Mutations in an antibody Fv designed against a flavodoxin family protein

The target was a flavodoxin family protein from Megasphaera, possibly a single domain of it. The site comprised a helical segment with neighbouring loops and strands.

Target sequence: MNAIVVYSSQTGRTKQIAQAVVSGLPEGTPCVSVDEMPKDLSGYDCVFVGFWSDKDQADPKGQEALRQIKNDNVAVFCNPS

Starting Fv: VH: QVQLVQSGAEVKKPGESVKVSCKASGYSLIHAFVHWVRQAPGQGLEWMGWIHIAVNLIQYNEKFKGRVTITADKSTSTAYMELSSLRSEDTAVYYCARDTIEDIYWGQGTTVTVSS VL: DIQMTQSPSSLSASVGDRVTITCKASQNIGSYLAWYQQKPGKAPKLLISSASNLGSGVPSRFSGSGSGTDFTLTISSLQPEDFATYFCQQFYSAPNTFGQGTKVEIK

Here is the predicted structure of the unmutated complex.
Amino acid sequence: MNAIVVYSSQTGRTKQIAQAVVSGLPEGTPCVSVDEMPKDLSGYDCVFVGFWSDKDQADPKGQEALRQIKNDNVAVFCNPS
Amino acid sequence: QVQLVQSGAEVKKPGESVKVSCKASGYSLIHAFVHWVRQAPGQGLEWMGWIHIAVNLIQYNEKFKGRVTITADKSTSTAYMELSSLRSEDTAVYYCARDTIEDIYWGQGTTVTVSS
Amino acid sequence: DIQMTQSPSSLSASVGDRVTITCKASQNIGSYLAWYQQKPGKAPKLLISSASNLGSGVPSRFSGSGSGTDFTLTISSLQPEDFATYFCQQFYSAPNTFGQGTKVEIK
């Protein structure tokens, strides 16, 4: 399985959750911010997207990442405020 | 060609509910944000919420939270919007819109008329 | 909620004119803004995404500019088929509010 973890983080909390997610994945799994996300994700079997929310509103960079992802296996994780 | 096909027009009485469907022809809705937007006669556009079907992530306009339910059927690539406790001011055309990085395409609209 | 205020509410112009429509957000929305055209009895059509990105199949006479709070849609040479109402919409924070619209009439 070839996975990538992509996160949108304001305070660092979502990044910490992303690092915990990647620790349960194969060694060498990339963990990058939305700003560092590759344009071509077709080589990955699974994409994990983390974002923060404020009053149940997913952050705009997290939405931007989801808009770009067409992989069959996509999962999300969230840092509620 | 991308076409979003919505269910047909509805005439309702106050207190009833309406459920509108939205399905893409030639494209899947699975990896898109599907928005619901309404437009009352002679008025502007009002955003109601979105769903991302692949991850079942939903965001509502708080104005409608409690009366609107947005759902999807992943196996048929179909999105739904249900509005309950209808009032005359809910008379509008209801649109779905498929939002991806490439473009945004709108359905033809579903007219919902609420009258006593 | 973020308010989106369009100017003008309506305008009348001749074929070939340069037309400018503005949209002002009540707070900084970065570049999370789209422009739509809507003709009577029809669904809206995307013109510009992310403040400046021309939508698929949209004529090059349409352009968008701005960031933060002040945004502009420009039609460089108005054509008869450009008779429509134009809306901006922000995608920064829910609810994803629209401007009130600008009606463009051809003389």
């Amino acid at each position: 399985m070839n996975a990538i973890v992509v996160y949108s983080s304001q305070t660092g909390r979502t990044k910490q959750i992303a690092q915990a997610v990647v620790s349960g994945l194969p060694e060498g799994t990339p963990c990058v911010s939305v700003d560092e996300m590759p344009k071509d994700l077709s080589g990955y079997d699974c994409v994990f997207v983390g974002f923060w929310s404020d009053k149940d509103q997913a952050d705009p960079k997290g939405q931007e990442a989801l808009r770009q992802i067409k992989n069959d296996n996509v999962a999300v994780f969230c840092n509620p405020s | 060609q991308v076409q979003l096909v919505q269910s047909g027009a509805e005439v309702k009485k106050p207190g009833e509910s309406v459920k509108v469907s939205c399905k893409a022809s030639g494209y899947s809705l699975i990896h898109a944000f599907v928005h619901w937007v309404r437009q009352a006669p002679g008025q502007g556009l009002e955003w109601m919420g979105w769903i991302h079907i692949a991850v079942n992530l939903i965001q509502y306009n708080e104005k409608f939270k409690g009366r609107v339910t947005i759902t999807a059927d992943k196996s048929t690539s179909t999105a739904y919007m249900e509005l309950s406790s209808l009032r005359s001011e809910d008379t509008a055309v209801y649109y779905c819109a498929r939002d991806t990085i490439e473009d945004i395409y709108w359905g033809q609209g579903t007219t919902v008329t609420v009258s006593s | 909620d973020i308010q989106m205020t369009q100017s003008p509410s309506s305008l009348s112009a001749s074929v070939g004119d340069r037309v400018t429509i503005t949209c002002k957000a009540s707070q900084n929305i970065g570049s999370y803004l789209a422009w739509y055209q809507q003709k009577p009895g029809k669904a809206p059509k995307l013109l510009i995404s992310s403040a400046s990105n021309l939508g698929s199949g949209v004529p090059s006479r349409f352009s968008g500019s701005g960031s933060g709070t002040d945004f502009t849609l420009t039609i460089s040479s108005l054509q008869p088929e450009d008779f429509a109402t134009y809306f901006c919409q922000q995608f920064y924070s829910a609810p994803n509010t629209f401007g009130q619209g600008t009606k463009v009439e051809i003389k």

Numbering is sequential along each chain. Binder residues are marked VH or VL, and unmarked residues belong to the target. The starting Fv lay across the Pro60–Gln68 helix, the flanking loops around Gln57 and Lys70, and strand residues Phe51, Val74 and Val76. All structures and binding effects were predicted by computation, and none was measured. Each variant was made from and compared with the current lead, initially the starting Fv.

1. The variant combining VH Phe33→Tyr and VL Tyr92→Thr ranked far lower. VH Phe33 in CDR-H1 had rested against Gln63, Leu66 and Arg67, and VL Tyr92 in CDR-L3 against Pro60. The variant could not be placed reliably, and this comparison could not separate the two mutations.

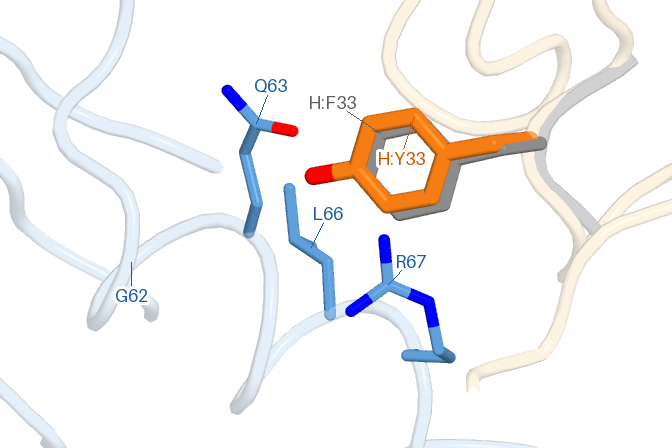
VH Phe33→Tyr overlaid on the earlier pose near Gln63, Leu66 and Arg67, with the old side chain gray, the new one orange and target residues blue. Only one of the repeated predictions is pictured each time, with dashes for its possible hydrogen bonds; only those that persist from model to model count as bonds in the text.

2. VL Ala94→Ser, in CDR-L3, was predicted to be harmless but no improvement, and was not kept. Alanine had only grazed Gln57; serine lay against it and hydrogen-bonded to it through its own backbone, without evident benefit.

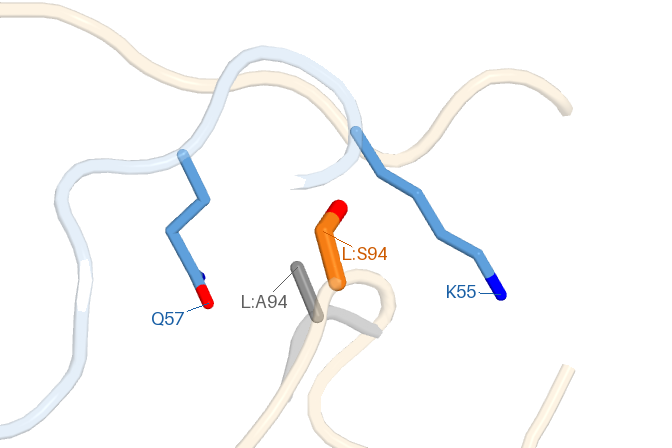
VL Ala94→Ser beside Lys55 and Gln57.

3. VL Phe91→Met, also in CDR-L3, ranked higher and became the current lead. Phenylalanine had made no persistent target contact, and methionine merely brushed Arg67. VH Val55 gained contact with Leu66, while VH Trp50 lost Gln63. These contacts did not clearly explain the gain, although the flexible methionine may have let neighbouring loops settle.

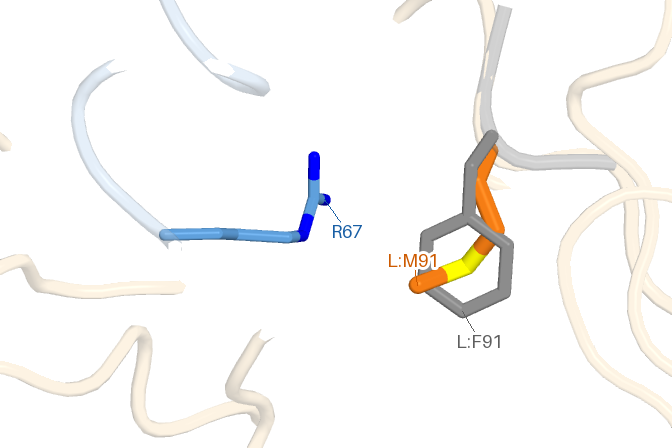
VL Phe91→Met near Arg67.

4. VH His52→Arg was predicted to be very harmful. The CDR-H2 histidine had lain against Leu66, and no reliable complex emerged with arginine. A long, charged side chain probably fitted poorly beside this hydrophobic residue.

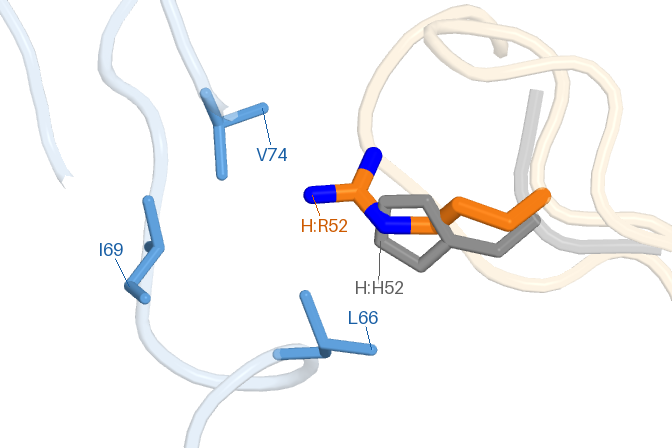
VH His52→Arg overlaid on the earlier pose near Leu66, Ile69 and Val74.

5. VL Tyr92→Thr alone left the ranking essentially unchanged and was not adopted. Threonine gave up the ring's packing against Pro60 and only skimmed Pro60 and Gln63. The ring thus seemed dispensable, pointing to VH Phe33→Tyr as the likelier problem in variant 1, though the background differed.

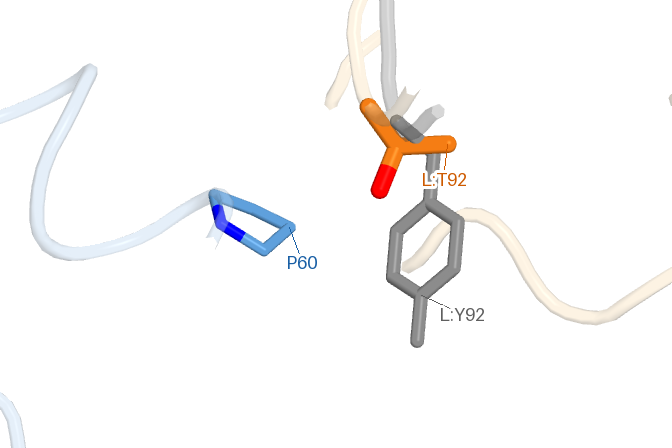
VL Tyr92→Thr beside Pro60.

6. With VH Ile101→Pro in CDR-H3, the variant ranked lower. Both residues contacted Arg67 and Gln68, but only isoleucine formed a main-chain hydrogen bond with the Arg67 backbone. Proline lacks an amide hydrogen and restricts the backbone, either of which could explain the loss.

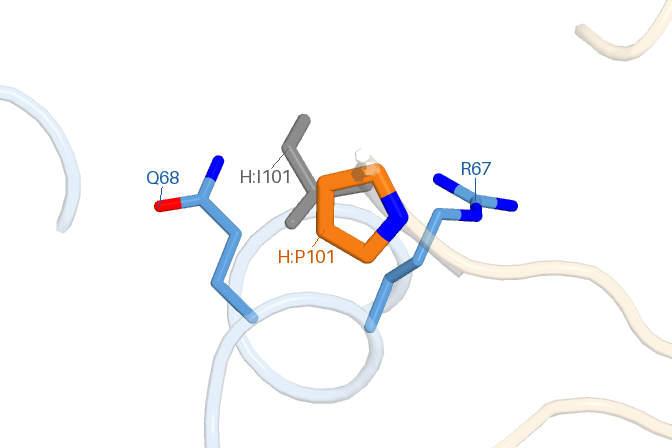
VH Ile101→Pro beside Arg67 and Gln68.

7. Together, VH Leu57→Pro and VL Tyr92→Trp were predicted to be strongly harmful. VH Leu57 in CDR-H2 had contacted Phe51, and VL Tyr92 had contacted Pro60; the variant had no dependable placement. Proline might have distorted its loop, or tryptophan might have been too bulky, but neither was tested alone.

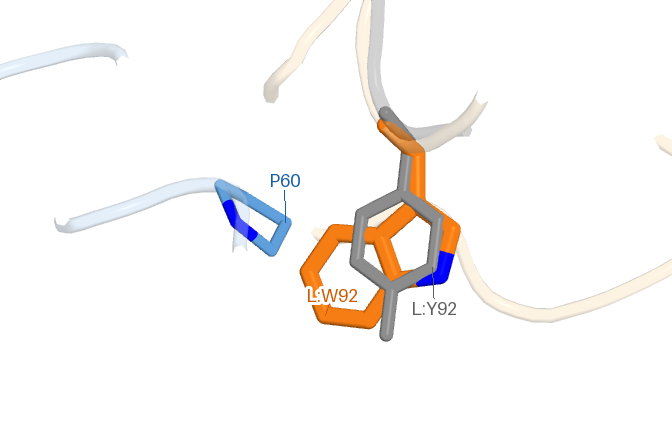
VL Tyr92→Trp overlaid on the earlier pose near Pro60.

8. VH Glu102→Trp, in CDR-H3, ranked lower. Glutamate had formed a salt bridge with Lys70, whereas tryptophan found no lasting partner. VH His31 also lost contact with Asn71, and VH Ile101 its backbone bond to Arg67, suggesting that the charge pair steadied this edge of the interface.

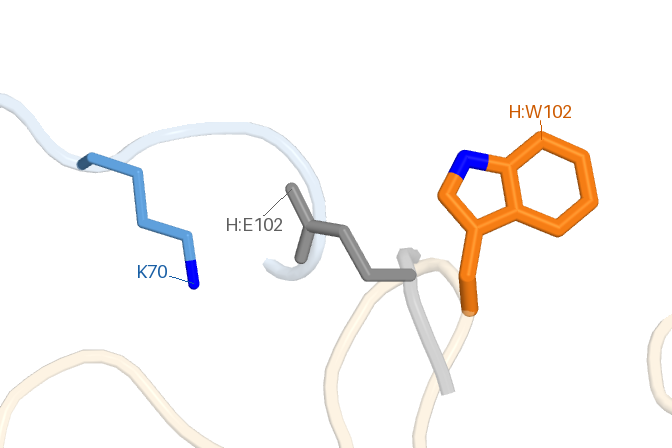
VH Glu102→Trp near Lys70.

9. VH Gln59→Thr, in CDR-H2, ranked far higher and became the current lead. In the preceding lead, glutamine had simply rested against Gln57; threonine kept that contact and hydrogen-bonded to the Asp56 backbone. VH Trp50 gained contact with Gln57 and Gln63, and VH His52 bonded to the Leu66 backbone, although VH Val55 lost Leu66. The shorter polar side chain plausibly let CDR-H2 seat more closely.

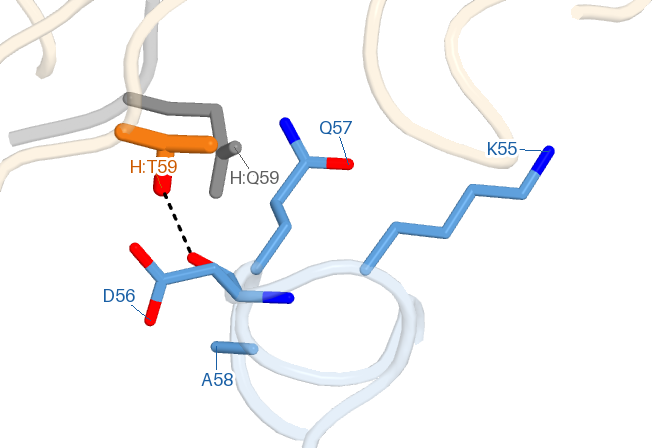
VH Gln59→Thr beside Lys55, Asp56, Gln57 and Ala58.

10. VH Leu57→Glu was predicted to be neutral and was not retained. Glutamate lay against Phe51 as leucine had, and VH Val55 regained Leu66. The aliphatic part of glutamate may have sufficed for this contact.

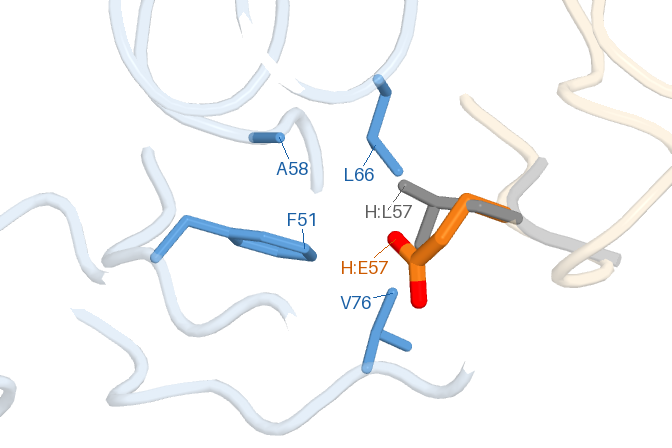
VH Leu57→Glu near Phe51, Ala58, Leu66 and Val76.

11. The charge reversal VH Asp99→Lys, in CDR-H3, ranked far lower. Aspartate had lain against Arg67 and formed a salt bridge with it. The lysine variant yielded no trustworthy complex, consistent with attraction being replaced by repulsion.

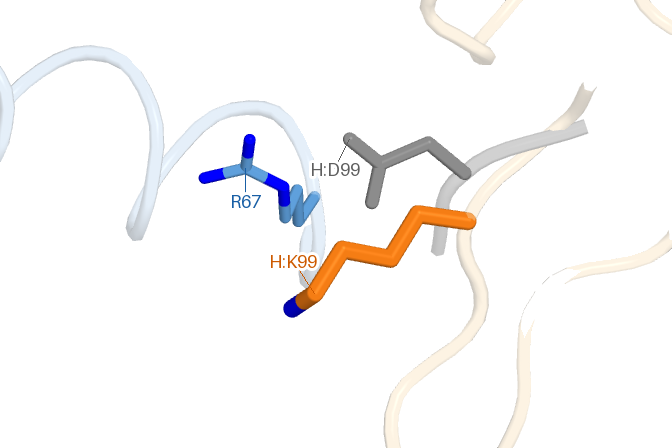
VH Asp99→Lys overlaid on the earlier pose near Arg67.

12. VL Tyr92→Phe ranked level with the current lead, which stayed in place. Either ring rested against Pro60, so the hydroxyl apparently contributed little.

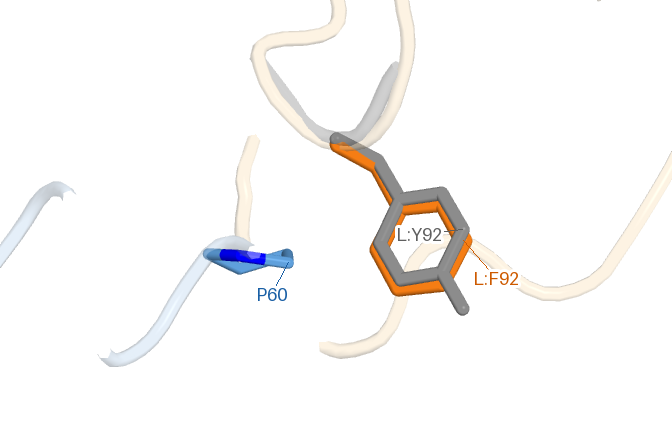
VL Tyr92→Phe beside Pro60.

13. VH Thr59→Arg was predicted to be very harmful. Arginine hydrogen-bonded to Ser53 but gave up threonine's contacts with Asp56 and Gln57. VL Tyr32 lost its packing against Glu64, VL Asn96 lost its bond to Gln57, and VH Glu62 came close to the like-charged Asp56. The long side chain probably shifted the fit.

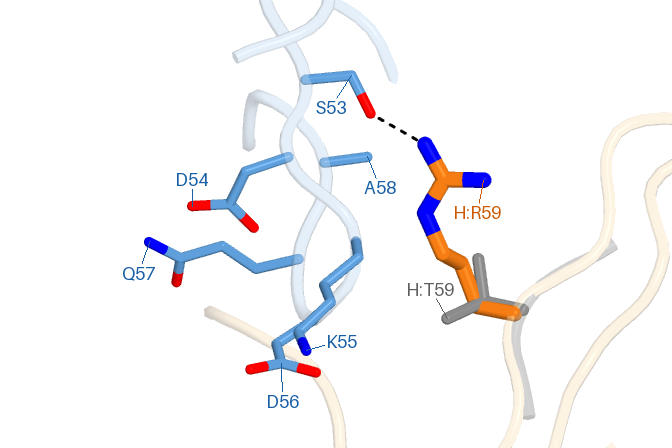
VH Thr59→Arg near the segment from Ser53 to Ala58.

14. VH Thr100→Glu, in CDR-H3, ranked lower. Threonine had only grazed Arg67, and glutamate added a salt bridge with Lys70. However, VH His31 lost its contacts with Asn71, and VH His52 its packing against Leu66. Those losses apparently outweighed another bridge to a lysine already paired in the current lead.

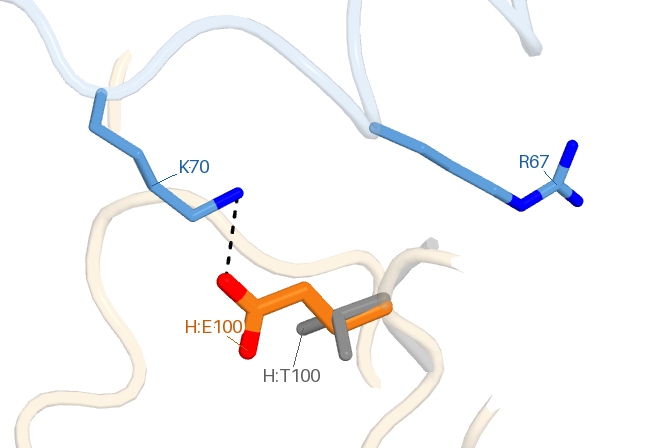
VH Thr100→Glu near Arg67 and Lys70.

15. VL Ala94→Leu ranked much lower. In the current lead, alanine contacted Gln57 and bonded to it through its backbone, and leucine did the same. Yet VH Trp50 lost Gln57, VH Leu57 lost Phe51, and VH Thr59 lost its bond to Asp56. Since serine had been tolerated, leucine's bulk probably displaced CDR-H2.

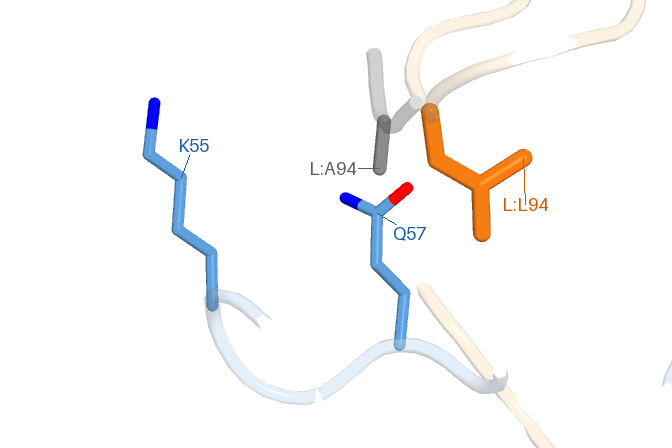
VL Ala94→Leu beside Lys55 and Gln57.

16. VH His31→Asp, in CDR-H1, was predicted to be harmful. Histidine had lain against Lys70 and Asn71 and hydrogen-bonded to both backbones; aspartate contacted only Lys70, forming a salt bridge. VH Trp50 gained a bond to Gln57 and contact with Arg67, while VL Ala94 lost its bond to Gln57. Gripping the loop backbone seemed more valuable than added charge.

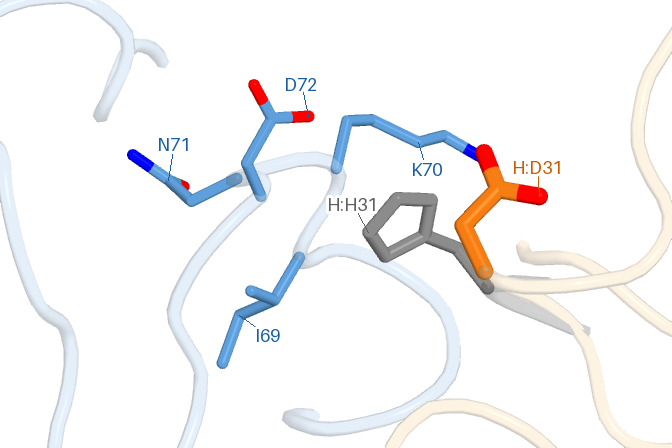
VH His31→Asp near Ile69, Lys70, Asn71 and Asp72.

17. VH Asp99→Gln ranked far lower. Glutamine still touched Arg67 but could not form the salt bridge. VH Glu102 also lost its bridge to Lys70, VH His31 its packing against Asn71, and VH Trp50 its contact with Gln63. Together with variant 11, this suggested that the negative charge itself mattered.

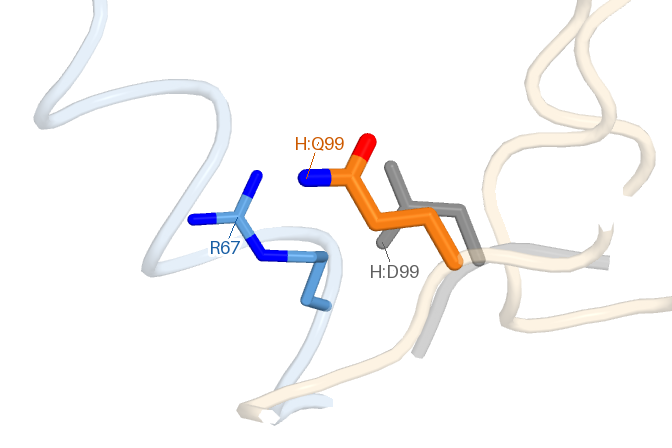
VH Asp99→Gln beside Arg67.

18. The pair VH Trp50→Glu and VL Ala94→Ser was predicted to be helpful and became the current lead. In CDR-H2, glutamate replaced tryptophan's packing against Gln57 and Gln63 with hydrogen bonds to both, as suits a carboxylate facing amides. Serine preserved alanine's contacts with Gln57. Its neutrality in variant 2 suggested glutamate as the main contributor, but neither mutation was isolated in this background.

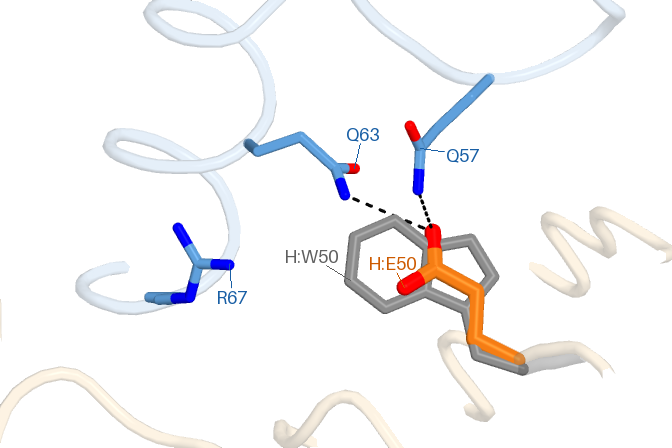
VH Trp50→Glu near Gln57, Gln63 and Arg67.

Variant 18 was the best design, carrying VH Trp50→Glu, VH Gln59→Thr, VL Phe91→Met and VL Ala94→Ser. It ranked far higher than the starting Fv, and its interface was predicted with confidence.

Final Fv: VH: QVQLVQSGAEVKKPGESVKVSCKASGYSLIHAFVHWVRQAPGQGLEWMGEIHIAVNLITYNEKFKGRVTITADKSTSTAYMELSSLRSEDTAVYYCARDTIEDIYWGQGTTVTVSS VL: DIQMTQSPSSLSASVGDRVTITCKASQNIGSYLAWYQQKPGKAPKLLISSASNLGSGVPSRFSGSGSGTDFTLTISSLQPEDFATYFCQQMYSSPNTFGQGTKVEIK

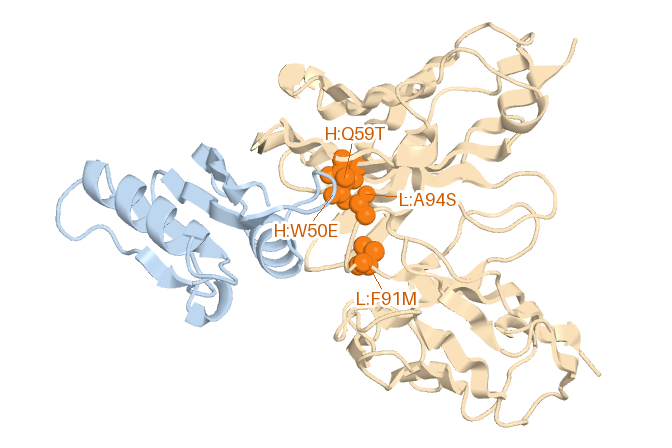
The final complex, with the target pale blue, the binder pale orange and side chains differing from the start as orange spheres.

Against this target, the predictions favored acidic partners for Arg67 and Lys70, at VH 99 above all and at VH 102. They favored histidine at VH 31 to grip the Lys70–Asn71 backbone, histidine at VH 52 against Leu66, and isoleucine over proline at VH 101 to bond with the Arg67 backbone. Phenylalanine at VH 33 covered the helix and was probably best left unchanged.

Around Asp56, Gln57 and Gln63, the predictions favored compact side chains and hydrogen bonds: threonine at VH 59, alanine or serine at VL 94, and glutamate at VH 50, tested only alongside that serine. Methionine was preferred to phenylalanine at VL 91, for unclear reasons. VH 57 accepted leucine or glutamate, and VL 92 accepted tyrosine, phenylalanine or threonine. The changes to avoid, by prediction, were loss of either CDR-H3 acid, arginine at VH 52 or VH 59, bulk at VL 94, and extra acids near Lys70 that cost existing contacts.